Interviewer: What is the target, and where does the binder sit on it?

Designer: It is a DUF2017 family protein from an Actinomycetes bacterium. The binder, a nanobody, is modelled against a site made of helices and a short stretch of loop. All structures and effects on binding here are computed, not measured.

Interviewer: The target sequence is: MPGPFRRRKGKFTVSLGTGERELLAELCRQSRELIEDEDPSSDPSIARLFPAAYKDDPLRSLEFETNLGDSPRGGKLAAIDTLERTVESSELTEEELLTWMGAVNDFRLLLGTRIDIKEESAESDYPEGDPNHDSFQVYVYLTWLQDRMLRALGEPGVPGSVGGGR

The starting nanobody, our first working design, is: QVQLQESGGGLVQAGGSLRLSCAASGTTSGIINMGWYRQAPGKEREFVATIYSDGSIDYADSVKGRFTISRDNAKNTVYLQMNSLKPEDTAVYYCAVERLLIIKTEYWGQGTQVTVSS

Computed backbone of the complex, before any changes:
Amino acid sequence: MPGPFRRRKGKFTVSLGTGERELLAELCRQSRELIEDEDPSSDPSIARLFPAAYKDDPLRSLEFETNLGDSPRGGKLAAIDTLERTVESSELTEEELLTWMGAVNDFRLLLGTRIDIKEESAESDYPEGDPNHDSFQVYVYLTWLQDRMLRALGEPGVPGSVGGGR
Amino acid sequence: QVQLQESGGGLVQAGGSLRLSCAASGTTSGIINMGWYRQAPGKEREFVATIYSDGSIDYADSVKGRFTISRDNAKNTVYLQMNSLKPEDTAVYYCAVERLLIIKTEYWGQGTQVTVSS
Repeated sequence: MPGPFRRRKGKFTVSLGTGERELLAELCRQSRELIEDEDPSSDPSIARLFPAAYKDDPLRSLEFETNLGDSPRGGKLAAIDTLERTVESSELTEEELLTWMGAVNDFRLLLGTRIDIKEESAESDYPEGDPNHDSFQVYVYLTWLQDRMLRALGEPGVPGSVGGGR
Repeated sequence: QVQLQESGGGLVQAGGSLRLSCAASGTTSGIINMGWYRQAPGKEREFVATIYSDGSIDYADSVKGRFTISRDNAKNTVYLQMNSLKPEDTAVYYCAVERLLIIKTEYWGQGTQVTVSS
């Protein structure tokens, strides 16, 4: 089966099912709600998205965040908006695909922080019935999805970029 | 988005039975419980029953022994079997779902009227 992202004449075809696209849209909505919520320093998952903005000058971080379009917070929200706008598309530009990768990485960071993901975490740590079972499965899916986007960006002209070795 | 479609409400005599259904559609990954709430005229919405992802169940004291909640995971559908109905069970019954991915979110159905005549 071809991967969910394939380079085609300067663009990328997107072969995601309806359920996958709805999941990405939901992650957009949840992430936006969390990022638009007030104090980034009070939420560990938001803090991981903006480590430099929170550490040495809270007042400067606040001023930077209120400057629409130029803030790190505004940049994250713009990426989410782009993903949500393009989530149903069968094709993406390279710029759109790169934006997707950034947003998906942010979803992974937010989700991973909430479920306390560690390098040694495994499916058995989140068994069926656990309230985080599905969240771990989504985390694994997003990790795979990011890998597939990265592989598509490396096509063609990248030695060893064909779908082996994973 | 989870969309909830309820059915099974209606008019019934006291002592009778009804079965409510609620089907969840859309992206349903991350659902951690499905349940029922009700609201009588002039009162606040109150809890009726919930079934959790681990199969555990919680009922309001007022319905224990009379109501049974169940789910069909393959259909993402929750049911409420209501037996020995009383006039005080008259309310709009709402299906509710909690989903936990990045944050906890709630989804509500439109409600179905249950009327128990004396």

Numbering runs sequentially along each chain, without an antibody scheme. Take S29H+I102E. In CDR1, S29 grazes the target's L23 and D134. In CDR3, I102 nestles against target L27, F107, L110 and L111, and its backbone hydrogen-bonds to Q30. With only these substitutions, would binding remain the same?

Designer: No, it is predicted to decrease sharply. No reliable bound arrangement emerges. Placing a charge among those hydrophobic side chains is a likely cause, though the histidine may contribute too.

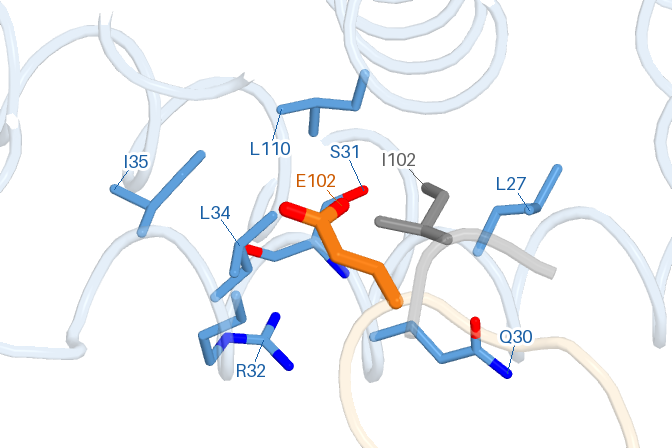
I102E overlaid on the earlier pose, with the old side chain gray, the new one orange, and target residues including L27, Q30, L34 and L110 blue. Dashes in these pictures mark polar contacts in a single prediction; only those that persist from model to model count as bonds in the text.

Interviewer: Next door, the binder's L101 rests against target L27, with a backbone hydrogen bond to R114. A quick check on L101E: gain, loss, or wash?

Designer: A large predicted loss, with no convincing placement on the target. Glutamate probably has to shed water to approach L27, and gets little in return from a hydrocarbon neighbour.

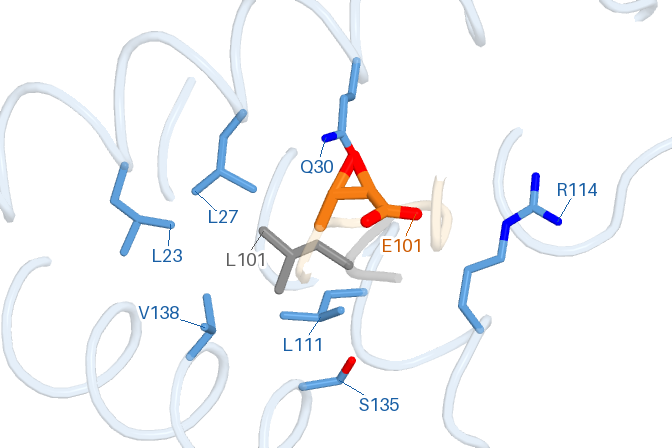
L101E with target residues including L23, L27, L111, R114 and V138.

Interviewer: Would L101H, replacing that same leucine beside target L27, bind less well than the working design?

Designer: Yes, far less well in the prediction, and its position is again uncertain. Histidine is mostly uncharged, so charge alone seems unlikely to be the problem here. Its polar, flat ring may be a poor stand-in for leucine.

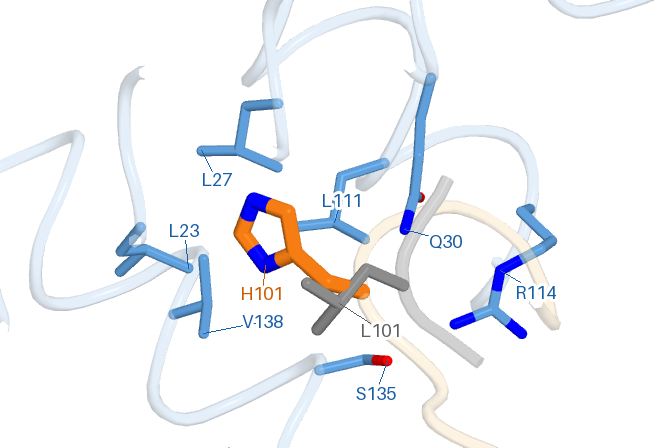
L101H overlaid on the earlier pose, with target L27, L111, R114 and V138.

Interviewer: I31, in the binder's CDR1, only brushes target D134. Which way does I31E shift affinity?

Designer: Downward; predicted affinity drops steeply. There is no dependable complex to inspect. Repulsion from D134 is plausible, as is losing an isoleucine that supports the loop, but such a faint contact cannot settle it.

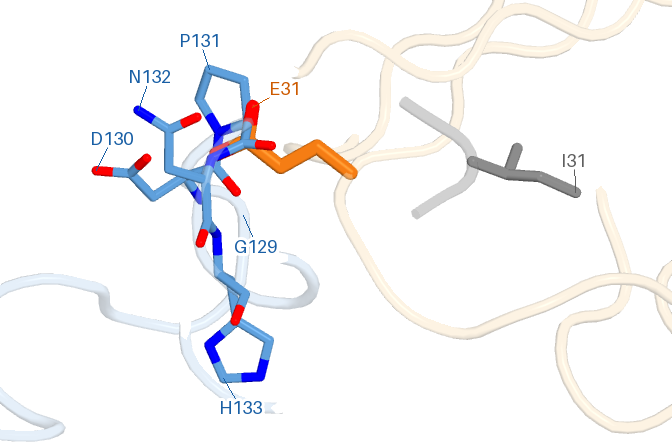
I31E overlaid on the earlier pose, beside target G129, D130, P131, N132 and H133.

Interviewer: Back in CDR3, L101 and I102 both meet target L27, and I102 also reaches F107, L110 and L111. How would binding shift with L101V+I102L?

Designer: It is expected to weaken greatly, and no trustworthy pose remains. Both replacements are hydrophobic, which suggests that shape matters too: valine shortens one side chain, and leucine moves the branch point of the other. Either or both could be responsible.

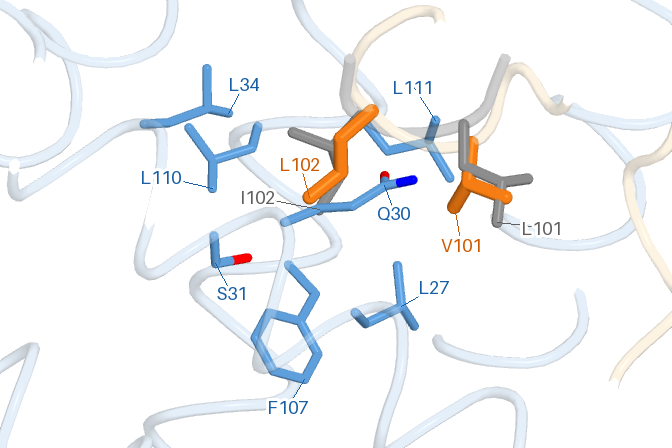
L101V+I102L with target residues including L27, L34, F107, L110 and L111.

Interviewer: The binder's L100 lies against target R114 and hydrogen-bonds through its backbone to S135. If L100G were the only difference, would binding hold steady?

Designer: No, computed binding falls a long way, leaving the complex poorly defined. Glycine removes the side chain that meets R114, and it may also loosen the loop that presents the binder's L101 and I102.

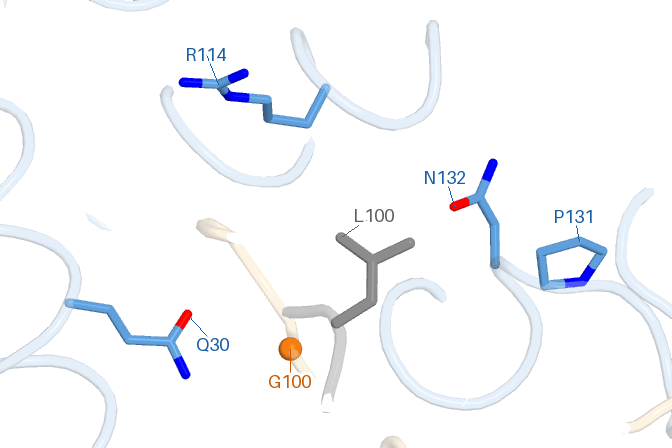
L100G with target Q30, R114, P131 and N132.

Interviewer: L101Y puts an aromatic ring where the binder's leucine meets target L27. Gain, loss, or wash?

Designer: A heavy loss, by the prediction, with no credible binding geometry. Tyrosine may be too bulky. Taken together, the replacements at this position suggest a space suited to a nonpolar side chain of leucine's size and shape.

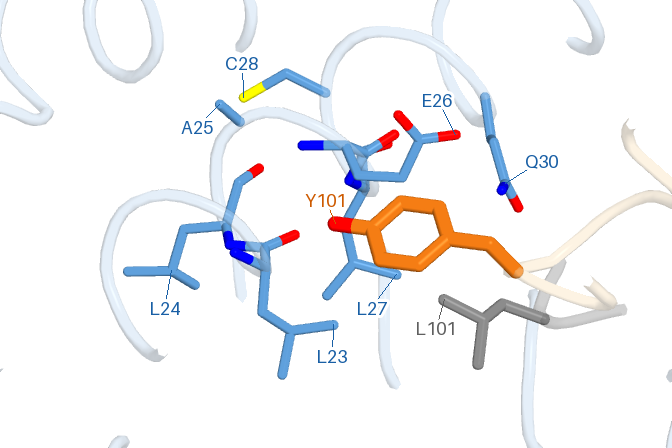
L101Y overlaid on the earlier pose, with target residues including L23, E26, L27 and Q30.

Interviewer: The working design is still the original, with S29 skimming target L23 and D134. Would the S29G variant bind less well?

Designer: No, it is predicted to bind better, so S29G is carried forward. G29 makes only a glancing contact with D134, and the contacts don't explain the gain. A subtle adjustment of the CDR1 backbone is one possibility.

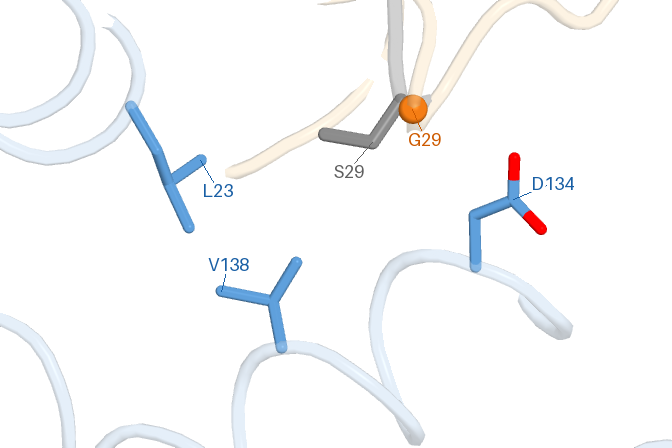
S29G with target L23, D134 and V138.

Interviewer: Further along CDR1, I32 leans on P131 in the target's loop. In which direction does I32L move affinity?

Designer: Downward; modelled affinity drops, so isoleucine stays. L32 still meets P131, so no lost partner accounts for it. Isoleucine branches closer to the backbone, which may give a snugger fit against the proline ring.

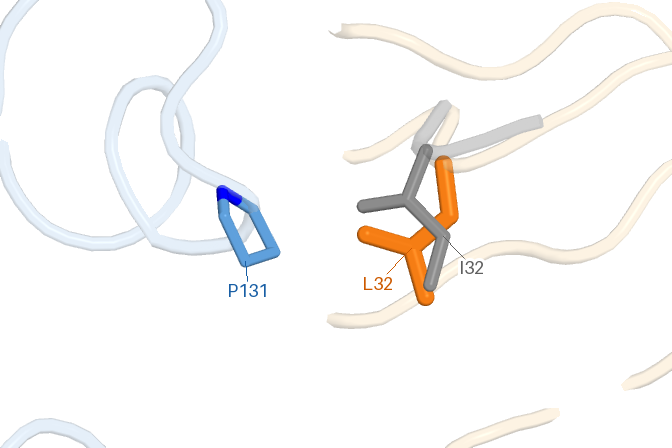
I32L beside target P131.

Interviewer: The binder's G29 hardly reaches target D134, while S53 in CDR2 sits against target G129 and hydrogen-bonds to its backbone. How would binding respond to G29M+S53P?

Designer: It is predicted to strengthen greatly, and both substitutions enter the working design. M29 now presses against D134 and V138, while P53 stays against G129 without the hydrogen bond. Methionine's long, flexible side chain probably adds nonpolar contact, and proline may stiffen CDR2 in a useful shape. Their contributions cannot be separated.

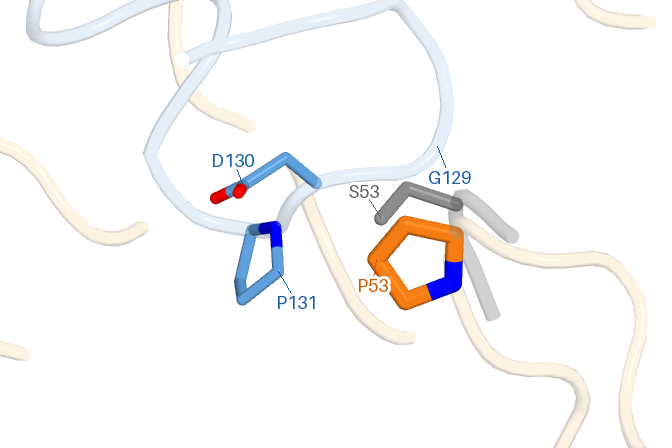
S53P with target G129, D130 and P131.

Interviewer: In CDR3, R99 lies against target E26 and forms a salt bridge with it, while L100 meets target R114 and S135. Would R99H+L100Q leave binding unchanged?

Designer: No, predicted binding increases, and both are kept. H99 gives up the salt bridge and hydrogen-bonds to target Q30. Q100 preserves the contact with R114 and the backbone bond to S135. Elsewhere, the binder's T27 gains contact with target E26, and its I102 trades target L111 for S31. The new hydrogen bond may help, or glutamine may suit its polar surroundings, but neither substitution appears alone.

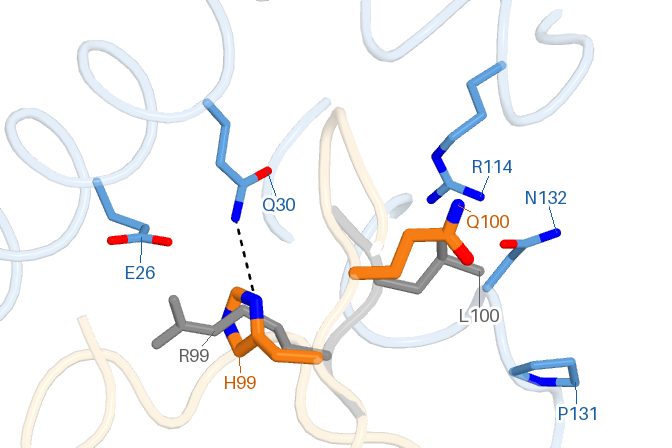
R99H+L100Q with target E26, Q30, R114, P131 and N132.

Interviewer: I32A trims the binder side chain resting on target P131. Is that a gain, a loss, or a wash?

Designer: A large computed loss. A32 has no lasting contact with the target, and the nanobody shifts. Its Q1 loses target E26 and R29, and its T27 leaves L23. Meanwhile its G26 gains a backbone hydrogen bond to target R29, and its H99 meets E26. That suggests isoleucine's hold on P131 helps position the whole binder.

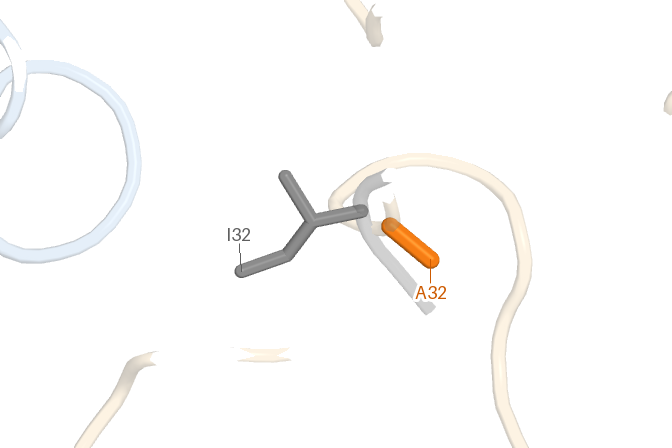
I32A, with the old binder overlaid on the new pose and no target residue near enough to draw.

Interviewer: Consider T28R+I32V in CDR1, where T28 lightly touches target D134 and I32 sits on P131. Would this design bind less well?

Designer: Yes, less well according to the prediction. R28 still only grazes D134, with no salt bridge, and V32 keeps contact with P131. The binder's I102 settles against target Q30 and L111 and leaves S31. The shorter valine may cover the proline less fully, though arginine could share the blame.

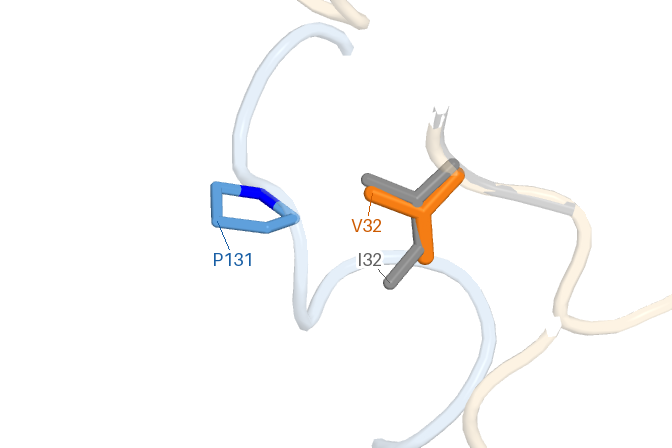
I32V beside target P131.

Interviewer: The binder's G30 hydrogen-bonds through its backbone to target D134, and Y107 in CDR3 hydrogen-bonds to target E26 and R29. Where does G30K+Y107V send affinity?

Designer: Far downward in the prediction, with no well-defined pose. Valine cannot supply tyrosine's side-chain hydrogen bonds, and lysine may crowd or distort the turn at position 30. Either could be enough.

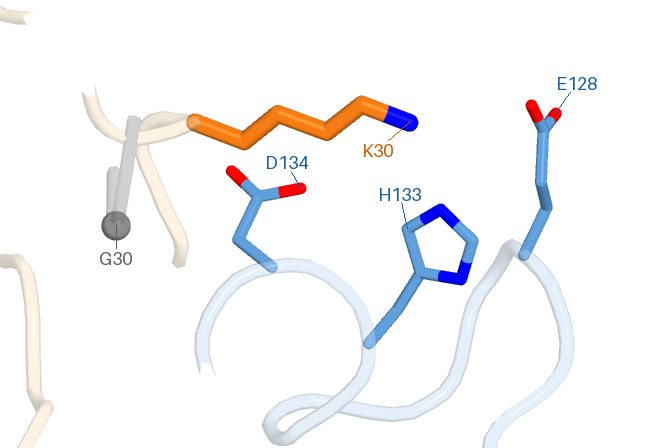
G30K overlaid on the earlier pose, with target E128, H133 and D134.

Interviewer: Starting from those same bonds, G30 to target D134 and Y107 to target E26 and R29, how would binding shift with G30R+Y107K?

Designer: It is expected to weaken severely, and the binder cannot be placed with confidence. Adding positive charge near acidic target residues is apparently not enough. Both designs remove glycine's backbone freedom and tyrosine's ring and hydroxyl together, so which loss matters more remains open.

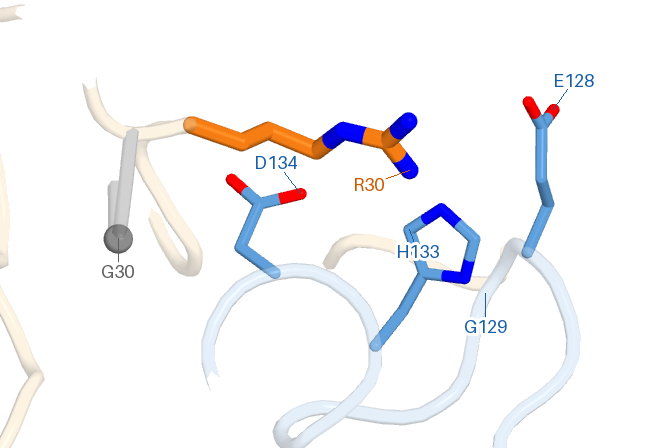
G30R overlaid on the earlier pose, with target E128, G129, H133 and D134.

Interviewer: The binder's M29 contacts target D134 and V138, and its Q100 meets target R114 with a backbone bond to S135. Would binding stay the same with M29F+Q100L?

Designer: No, modelled binding decreases. F29 keeps D134 but loses V138, while L100 has the same partners as glutamine. The binder's H99 gains contact with target E26, and its I102 swaps target S31 for L111. A rigid ring may fail to reach where methionine bends, although the return to leucine could also matter.

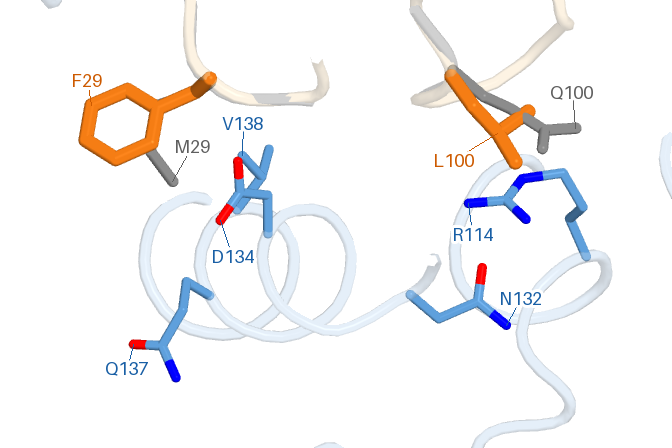
M29F+Q100L with target R114, N132, D134, Q137 and V138.

Interviewer: Which design comes out best overall?

Designer: The one carrying S29M+S53P+R99H+L100Q relative to the start. It is predicted to bind far better than the original, with a confidently modelled interface. Its sequence is: QVQLQESGGGLVQAGGSLRLSCAASGTTMGIINMGWYRQAPGKEREFVATIYPDGSIDYADSVKGRFTISRDNAKNTVYLQMNSLKPEDTAVYYCAVEHQLIIKTEYWGQGTQVTVSS

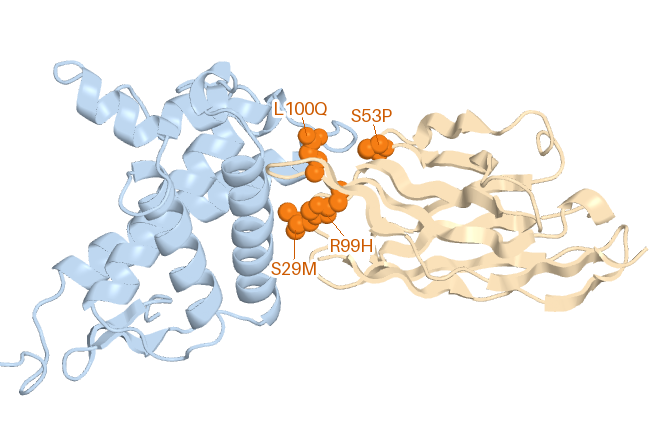
The whole final complex, with the target pale blue, the binder pale orange, and side chains that differ from the start as orange spheres.

Interviewer: So what does this target want from a binder?

Designer: The predictions favor a closely fitted aliphatic core in CDR3. That means L101 against target L27 and V138, and I102 among target L27, L34, F107 and L110. The binder's I103 adds contact with target Q30, E33 and L34, though it is never varied. Backbone hydrogen bonds tie this stretch to target Q30, R114 and S135. Beside it, the polar pair H99 and Q100 is favored, even at the cost of a salt bridge.

Around that core, they favor isoleucine at binder position 32 against target P131, and the combination of a flexible methionine at 29, reaching target V138, with proline at 53 against target G129. They also favor keeping the binder's G30 and Y107, with their hydrogen bonds, although those two are only changed together.

They argue against charged or ring-shaped side chains at binder position 101, glutamate at 31 and probably 102, and stripping down the side chain at 32 or 100. Even swaps among leucine, isoleucine and valine deserve caution, because the predicted fit appears to depend on shape as well as hydrophobicity.